The starting design is a 123-residue nanobody directed at a DUF2187 domain-containing protein from Bacillota. Every structure and outcome here comes from computation, and no affinity has been measured.

Target sequence: MEKEKLHIGDQVTCSVKEDMDAPFEGVVEKVYENSALLSITQYASADRTHAMELNHKIVVSLARMKMAKKQAHQAKEA

Starting nanobody: EVQLLESGGGEVQPGGSLRLSCAASGFTVSDAWMSWYRQAPGKQREWVSTIDLDGDTYYAESVKGRFTISRDNAKNTLYLQMSSLRAEDTAVYYCAKWGYPPGSNEPGGFEYWGQGTLVTVKP

This is the structural model for those sequences.
Amino acid sequence: MEKEKLHIGDQVTCSVKEDMDAPFEGVVEKVYENSALLSITQYASADRTHAMELNHKIVVSLARMKMAKKQAHQAKEA
Amino acid sequence: EVQLLESGGGEVQPGGSLRLSCAASGFTVSDAWMSWYRQAPGKQREWVSTIDLDGDTYYAESVKGRFTISRDNAKNTLYLQMSSLRAEDTAVYYCAKWGYPPGSNEPGGFEYWGQGTLVTVKP
Repeated sequence: MEKEKLHIGDQVTCSVKEDMDAPFEGVVEKVYENSALLSITQYASADRTHAMELNHKIVVSLARMKMAKKQAHQAKEA
Repeated sequence: EVQLLESGGGEVQPGGSLRLSCAASGFTVSDAWMSWYRQAPGKQREWVSTIDLDGDTYYAESVKGRFTISRDNAKNTLYLQMSSLRAEDTAVYYCAKWGYPPGSNEPGGFEYWGQGTLVTVKP
């Protein structure tokens, strides 16, 4: 991930095996030179305790993240 | 309704190979994060592998290099190709779909599950 493409509020997919067994999704809260502070928003059920112990916050290297793919998963008014 | 039906389990000798299938209905497999889990008798469920929306794959260290997750969108089916099987791979294997799309306002860690398929690696 290039720093210039990452902004506060972006959704990213991360893999950080030191802290989370499975890949997870986060929302960017702060961007640093080579990392970002994320709120963990989606994670595998196996990582529930890990996410709680991290208080749903983690600093992740830009090399370990990518932009989350947007879908029509947002509810549309019926 | 989301349904996941695992198949392909059975007995295999150490060093053998097996391909598990997970037939999905109620959604398109390429539109969701999909995972495999396994549970040996008397043990906690263990994450095995995940495939994300971009088709990127992720593996537990215990299976990396031996297992391959994939999907076939035409058949709406998730696969787990297992090679170099060992006795410690003996477990019931479960297919899982993540319950909410990434970016939803629902709490994470919710998944839909199949009933599982038994893999036995003989001593």

Residues are numbered sequentially along each chain, not by an antibody scheme. The nanobody uses its three binding loops, the CDRs, and some framework. Its Trp33, Trp47, Thr50 and Tyr58 gather around target Pro23, while Asp52, Asp54 and Asp56 in CDR2 form salt bridges with target Lys66. CDR3 reaches target Glu25 and runs along the target from Gln42 to Ser45.

## Gly103Ser

Binder Gly103, in CDR3, hydrogen bonds through its backbone to target Glu25. The serine mutant's predicted affinity is about the same as that of the starting design, which is retained. Ser103 makes no lasting contact, and binder Leu53 leaves target Gln71, so neither interaction seems essential.

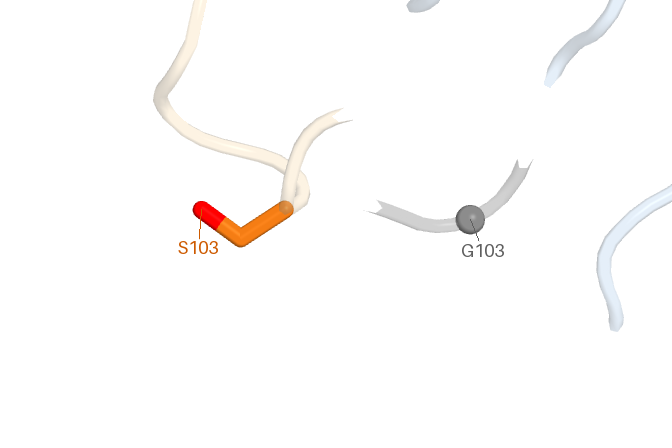
Gly103Ser, with the old binder overlaid on the new pose, old residue gray and new orange; target residues, blue in close-ups, are too distant to appear. Here and below, any dashes link polar atoms that lie close in one sampled model; the description keeps to bonds found in a majority of the models.

## Asn105Asp, Phe110Ala and Glu111Asp

Of these CDR3 residues, only Glu111 has a steady partner, hydrogen bonding to target Ser45. Under the three mutations, predicted affinity moves sharply downward. The nanobody can no longer be placed reliably on the target. Aspartate keeps the charge but may be too short to reach Ser45, although the other mutations could also be responsible.

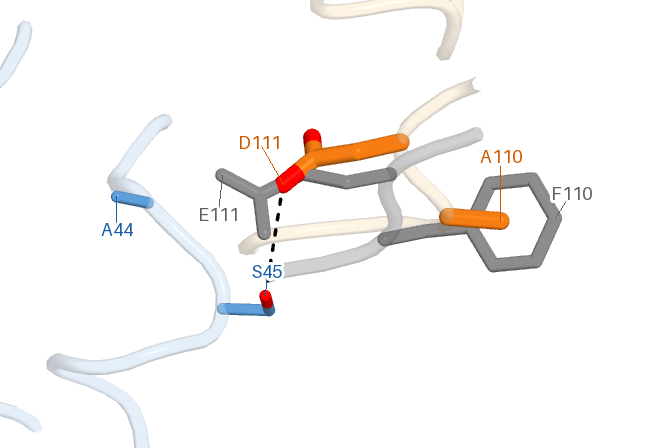
Glu111Asp and Phe110Ala, with target Ala44 and Ser45.

## Pro101Ile, Gly109Ile and Glu111Ser

In CDR3, Pro101 grazes target Gln42, Gly109 shares a backbone hydrogen bond with target Tyr43, and Glu111 bonds to target Ser45. The combination is a large loss for predicted binding. No dependable pose emerges. Replacing both a proline and a glycine could reshape the loop, and position 111 is again shortened, but these effects cannot be separated.

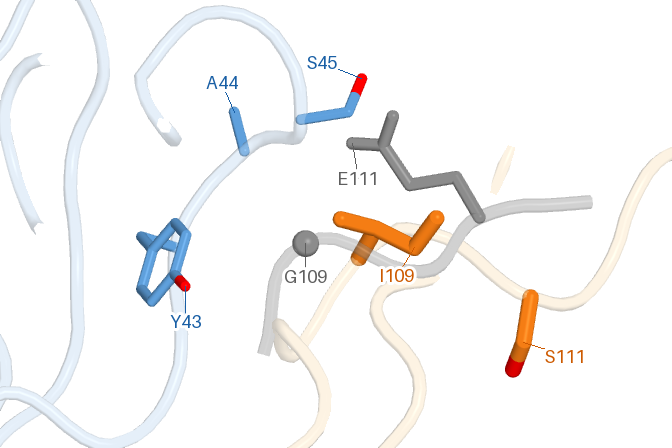
Gly109Ile and Glu111Ser, with target Tyr43, Ala44 and Ser45.

## Tyr58Thr

Binder Tyr58, in CDR2, lies against target Ser15 and Pro23. Modelled binding after Tyr58Thr is much weaker, and the pose becomes uncertain. This single mutation shows that the tyrosine matters. Aromatic rings pack well against proline, and a short, branched threonine probably cannot cover the same surface.

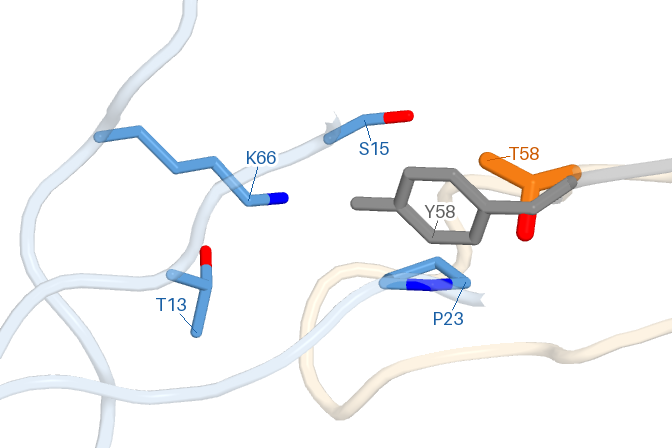
Tyr58Thr, with target Thr13, Ser15, Pro23 and Lys66.

## Leu53Asp, Tyr100Lys and Phe110Tyr

Leu53 in CDR2 rests on target Lys69 and Gln71. In CDR3, Tyr100 brushes target Gln42 and Phe110 has no steady partner. The change seems to help predicted binding, and this mutant becomes the best design so far.

Asp53 still lies against Lys69 and adds a hydrogen bond to it from the binder's backbone. Lys100 only brushes Gln42, and Tyr110 just reaches target Arg48. An acidic residue plausibly suits the lysine-rich surface facing CDR2, but no one mutation can take the credit.

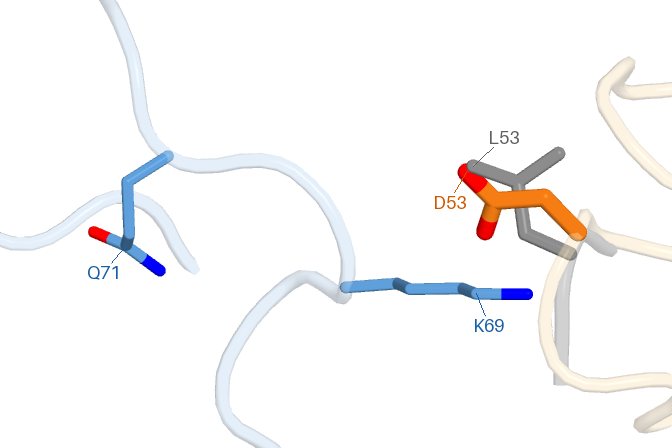
Leu53Asp, with target Lys69 and Gln71.

## Asp53Trp, Tyr59Trp and Tyr110Asp

Binder Asp53 engages target Lys69, Tyr59 in CDR2 bonds through its backbone to target Lys17, and Tyr110 grazes target Arg48. This mutant's predicted affinity is far lower than that of the best design so far.

Trp53 rests on target Gln71 instead of Lys69, while Trp59 keeps its backbone bond. Binder Gly109 loses its hydrogen bonds to target Tyr43 and Arg48. Both CDR2 and CDR3 appear disturbed, so the cause may be shared.

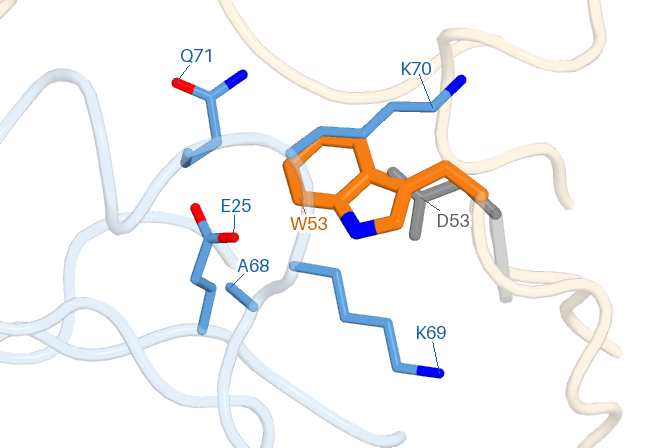
Asp53Trp, with target Glu25 and Ala68 through Gln71.

## Pro107Leu

Binder Pro107, in CDR3, makes glancing contact with target Thr41. Under Pro107Leu, computed affinity hardly moves, and proline stays. Leucine touches Thr41 just as lightly, suggesting that its larger hydrophobic side chain finds little to bury itself against.

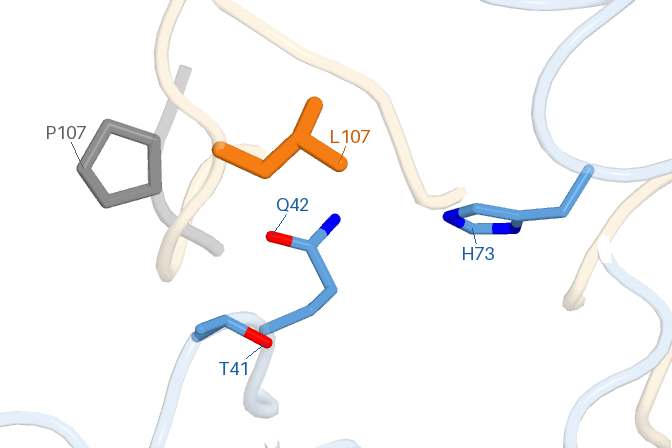
Pro107Leu, with target Thr41, Gln42 and His73.

## Ser30Ala, Trp33Ile and Tyr58Glu

In CDR1, Ser30 skims target Lys69, and Trp33 covers target Thr13, Pro23, Phe24 and Glu25. Binder Tyr58 adjoins target Ser15 and Pro23. These mutations are a heavy loss for predicted binding, leaving no trustworthy pose. Removing two aromatic rings from around Pro23 is a likely cause, consistent with Tyr58Thr, though the individual contributions are unknown.

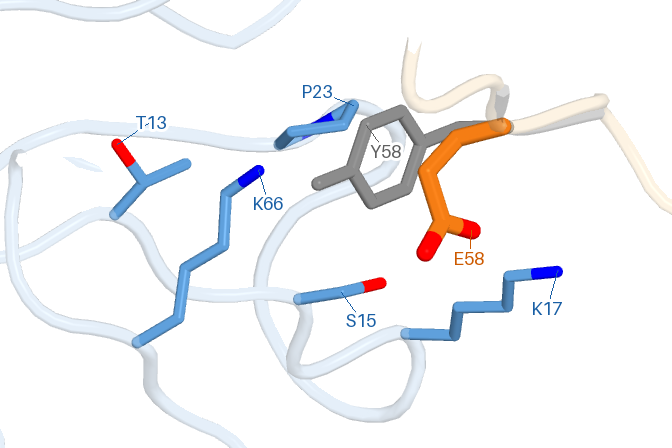
Tyr58Glu, with target Thr13, Ser15, Lys17, Pro23 and Lys66.

## Glu111Gly

Binder Glu111 hydrogen bonds to both the backbone and side chain of target Ser45. Binding after Glu111Gly is predicted to be much weaker, and the complex has no well-defined arrangement. The glutamate probably anchors this end of CDR3, whereas glycine removes the carboxylate and loosens the backbone. Losing that anchor could also explain the earlier mutants carrying aspartate or serine here.

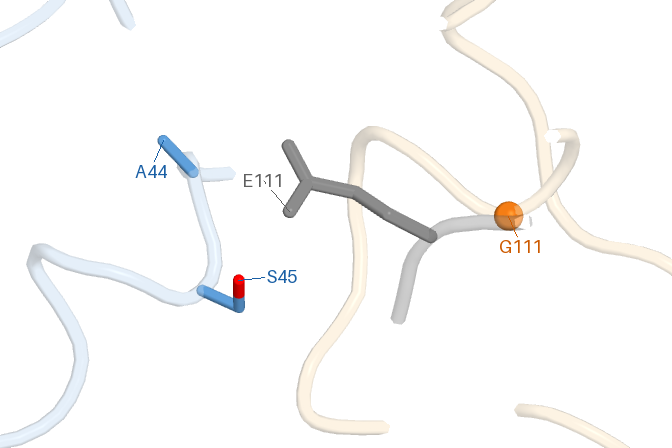
Glu111Gly, with target Ala44 and Ser45.

## Tyr110Ser

Binder Tyr110 has only marginal contact with target Arg48. The change to serine is predicted to help, and it joins Asp53 and Lys100 in the best design so far.

Ser110 has no persistent partner, and a backbone hydrogen bond between binder Gly108 and target Thr41 disappears. The contacts therefore do not explain the gain. Perhaps a small, neutral side chain lets CDR3 settle more comfortably.

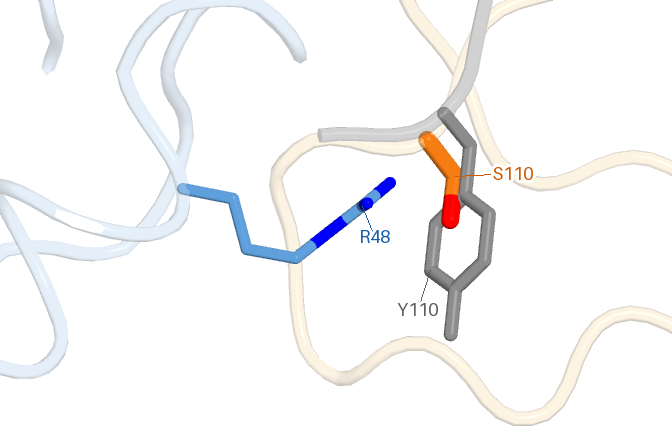
Tyr110Ser, with target Arg48.

## Trp33Asn, Tyr58Met and Gly108Met

Binder Trp33 and Tyr58 flank target Pro23, while the backbone of Gly108 in CDR3 bonds to target Tyr43. Compared with the best design so far, this mutant has far lower computed affinity. Its placement is unreliable. Asparagine and methionine presumably cannot replace broad, flat rings, and a side chain at 108 may also strain the loop.

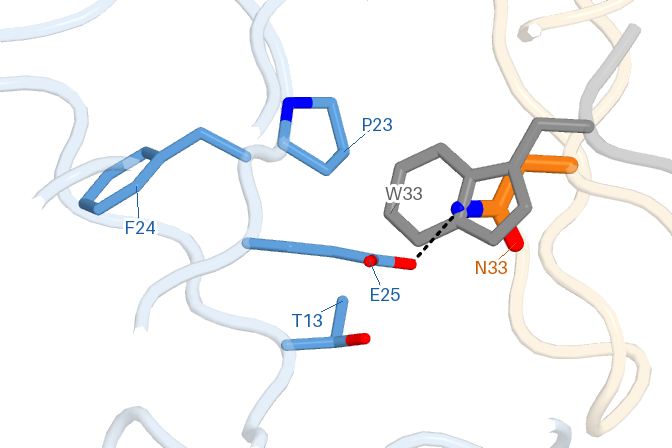
Trp33Asn, with target Thr13, Pro23, Phe24 and Glu25.

## Gly109Pro

Binder Gly109 pairs backbone to backbone with target Tyr43. With proline here, modelled affinity falls steeply.

Pro109 presses against target Tyr43 and Ser45, and binder Lys100 now leans on target Gln42, but positions 108 and 109 both lose their hydrogen bonds to Tyr43. Proline has no amide hydrogen and restricts backbone angles, which probably spoils the pairing. The added packing does not appear to compensate.

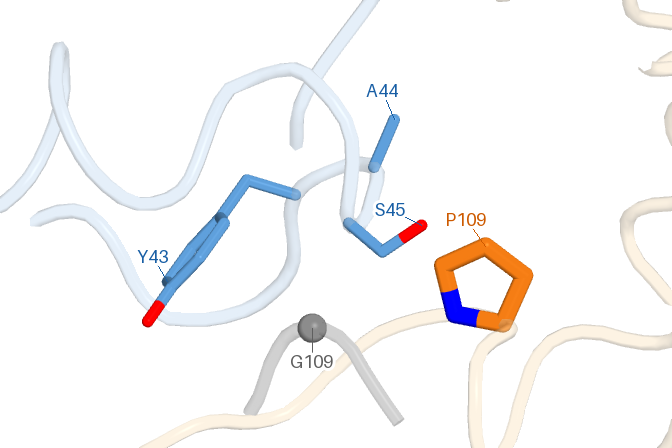
Gly109Pro, with the old binder overlaid on the new pose beside target Tyr43, Ala44 and Ser45.

## Pro107Leu with Ser110

Binder Pro107 still grazes target Thr41, now in a loop carrying Ser110. Pro107Leu is roughly neutral for predicted binding and is not kept. Leucine brushes target Thr41 and Gln42, while binder Asp53 stops packing against target Lys69. These shifts seem to have little net effect.

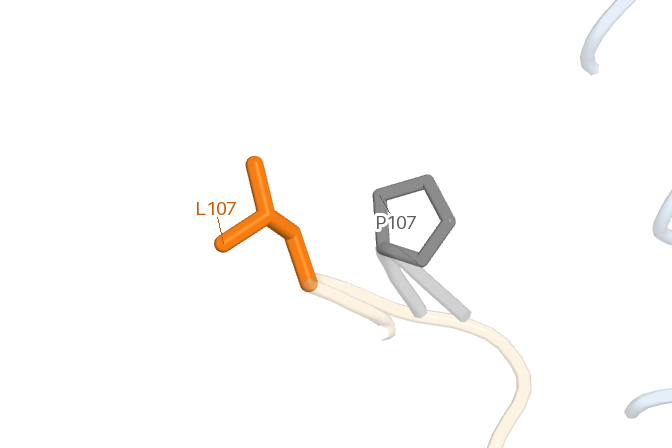
Pro107Leu, with no target residue near enough to be drawn.

## Asp31Glu

Binder Asp31, in CDR1, has no stable contact with the target. Expected binding after Asp31Glu is about the same, so aspartate remains. Glu31 finds no partner either, and binder Asp53 again loses its packing against target Lys69. Lengthening this side chain while keeping its charge apparently changes little.

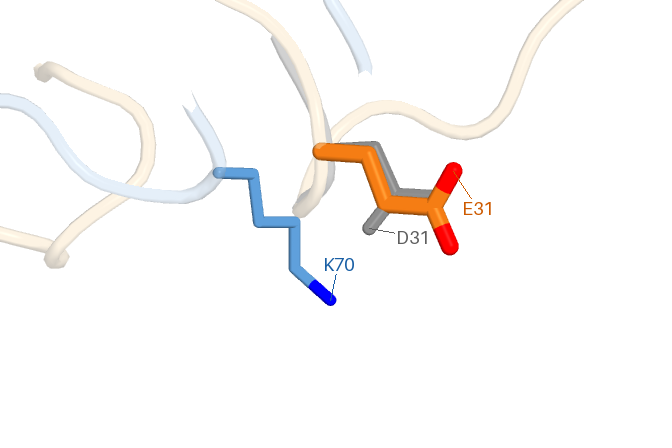
Asp31Glu, with target Lys70.

## Asp31Gln

The same unpartnered binder Asp31 now becomes glutamine. The change seems to help computed binding, and Gln31 is carried into the best design so far.

Gln31 makes no steady contact itself, but binder Asp54 gains a salt bridge with target Lys69. Glutamine and glutamate are similar in size, so the benefit may come from removing negative charge near the acidic CDR2, allowing that loop to adjust. Any such effect is indirect.

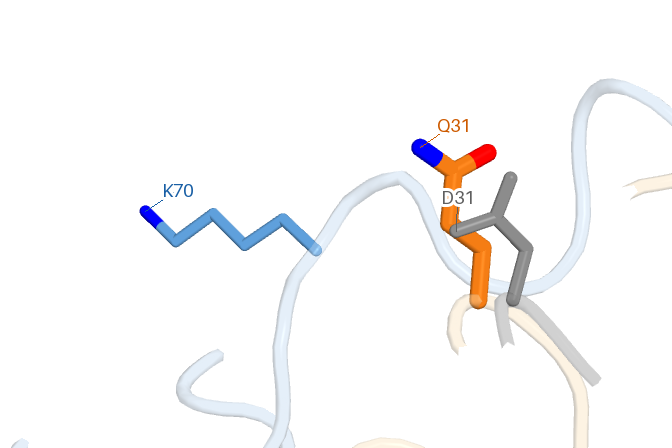
Asp31Gln, with target Lys70.

## Pro107Leu with Gln31 and Ser110

Binder Pro107 now lightly touches target Thr41 and Gln42. The leucine mutant's predicted affinity is lower than that of the best design so far. Leu107 grazes only Thr41, a difference too small to explain the result. Leucine brings no gain in any of the three backgrounds, which suggests there is no pocket for it.

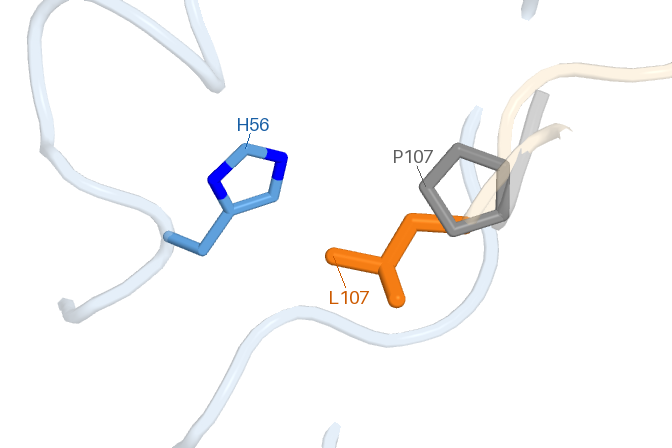
Pro107Leu, with target His56.

## Ser110Tyr

This mutation restores tyrosine at binder position 110, where serine skims target Tyr43. Under Ser110Tyr, predicted affinity drops a long way.

Tyr110 has no lasting contact, and binder Glu106 loses its salt bridge and packing with target Arg48. The bulky ring may shift CDR3 out of a favorable arrangement. The swap favors serine in both directions, so the earlier mutant containing Phe110Tyr need not owe its gain to tyrosine.

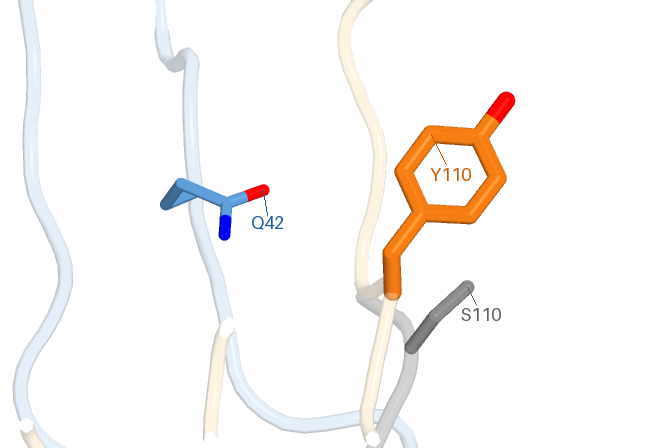
Ser110Tyr, with target Gln42.

## Trp33His, Lys97Trp and Glu106Tyr

Binder Trp33 covers target Thr13, Pro23 and Glu25. In CDR3, Lys97 has no steady partner and Glu106 pairs with target Arg48. Together the mutations are a large loss for modelled binding.

His33 merely grazes Glu25 and Tyr106 holds nothing. Binder Gly109 loses its bond to Arg48, and Glu111 its packing against target Ser45. New contacts do form, including Trp97 against target His73 through Ala75 and a backbone bond from binder Gly26 to target Lys76. Contacts near the target's chain end seem a poor exchange for those at the central site.

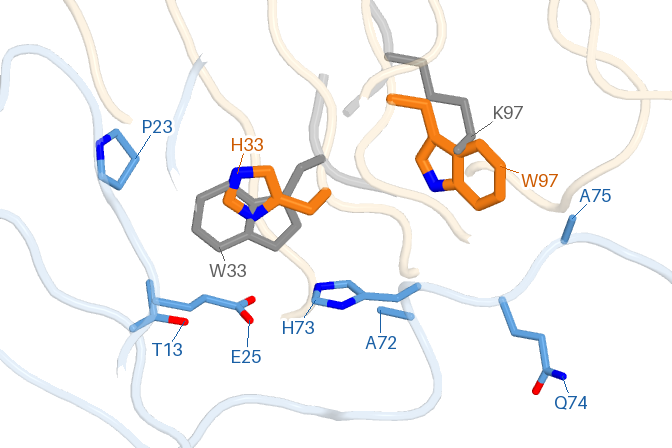
Trp33His and Lys97Trp, with target Thr13, Pro23, Glu25 and Ala72 through Ala75.

## Asp56Asn

Binder Asp56, in CDR2, forms a salt bridge with target Lys66. Predicted binding after Asp56Asn is much weaker.

Asn56 scarcely reaches the lysine. Farther away, binder Gly109 loses its bond to target Arg48, and binder Glu111 its packing against target Ser45. Asparagine is nearly the same size as aspartate but neutral, so the charge probably matters and may help position the whole nanobody.

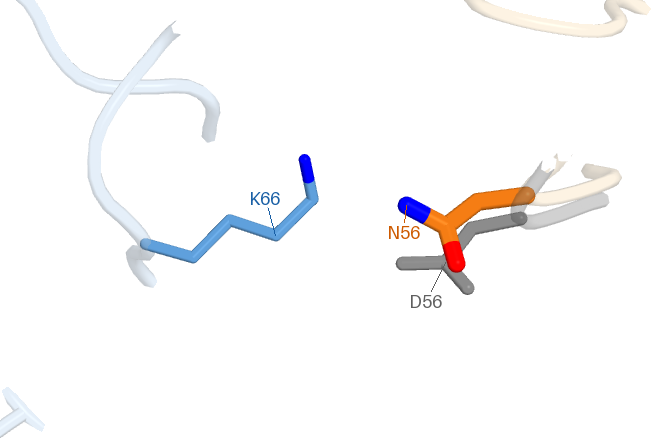
Asp56Asn, with target Lys66.

## What this target wants

The best design overall carries Asp31Gln, Leu53Asp, Tyr100Lys and Phe110Ser. It is predicted to bind far better than the starting design, with a confidently modelled interface.

Final nanobody: EVQLLESGGGEVQPGGSLRLSCAASGFTVSQAWMSWYRQAPGKQREWVSTIDDDGDTYYAESVKGRFTISRDNAKNTLYLQMSSLRAEDTAVYYCAKWGKPPGSNEPGGSEYWGQGTLVTVKP

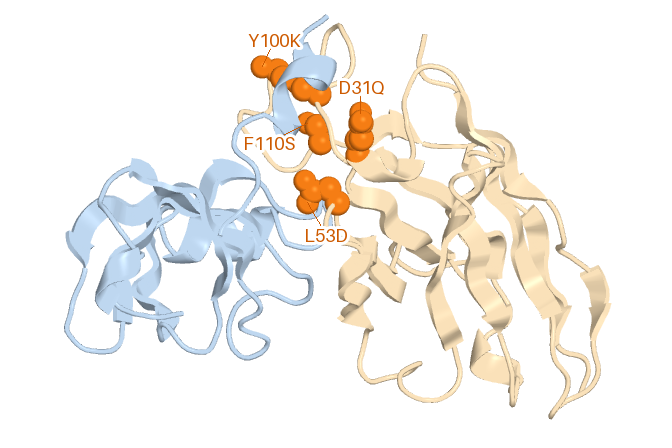
The final complex, with the target pale blue, the binder pale orange and side chains that differ from the start as orange spheres.

The predictions favor aromatic packing around target Pro23, supplied by binder Trp33, Trp47 and Tyr58, with Thr50 alongside. The evidence is clearest for Tyr58, since Trp33 changes only in combinations and Trp47 is untested. Opposite target Lys66 and Lys69, they favor an acidic CDR2, with Asp52, Asp54 and Asp56 forming salt bridges. Even a neutral amide at 56 is costly.

Along target Gln42 through Arg48, the favored CDR3 offers Trp98 for packing, Glu106 to pair with Arg48, and Glu111 to hydrogen bond with Ser45. It keeps a flexible glycine at 109 and proline at 107. Binder positions with little direct contact matter too: serine is preferred to tyrosine at 110, and glutamine to an acid at 31.

The predictions argue against shrinking the aromatic rings, removing the carboxylate at 56 or 111, stiffening the backbone at 109, or trading central contacts for peripheral ones.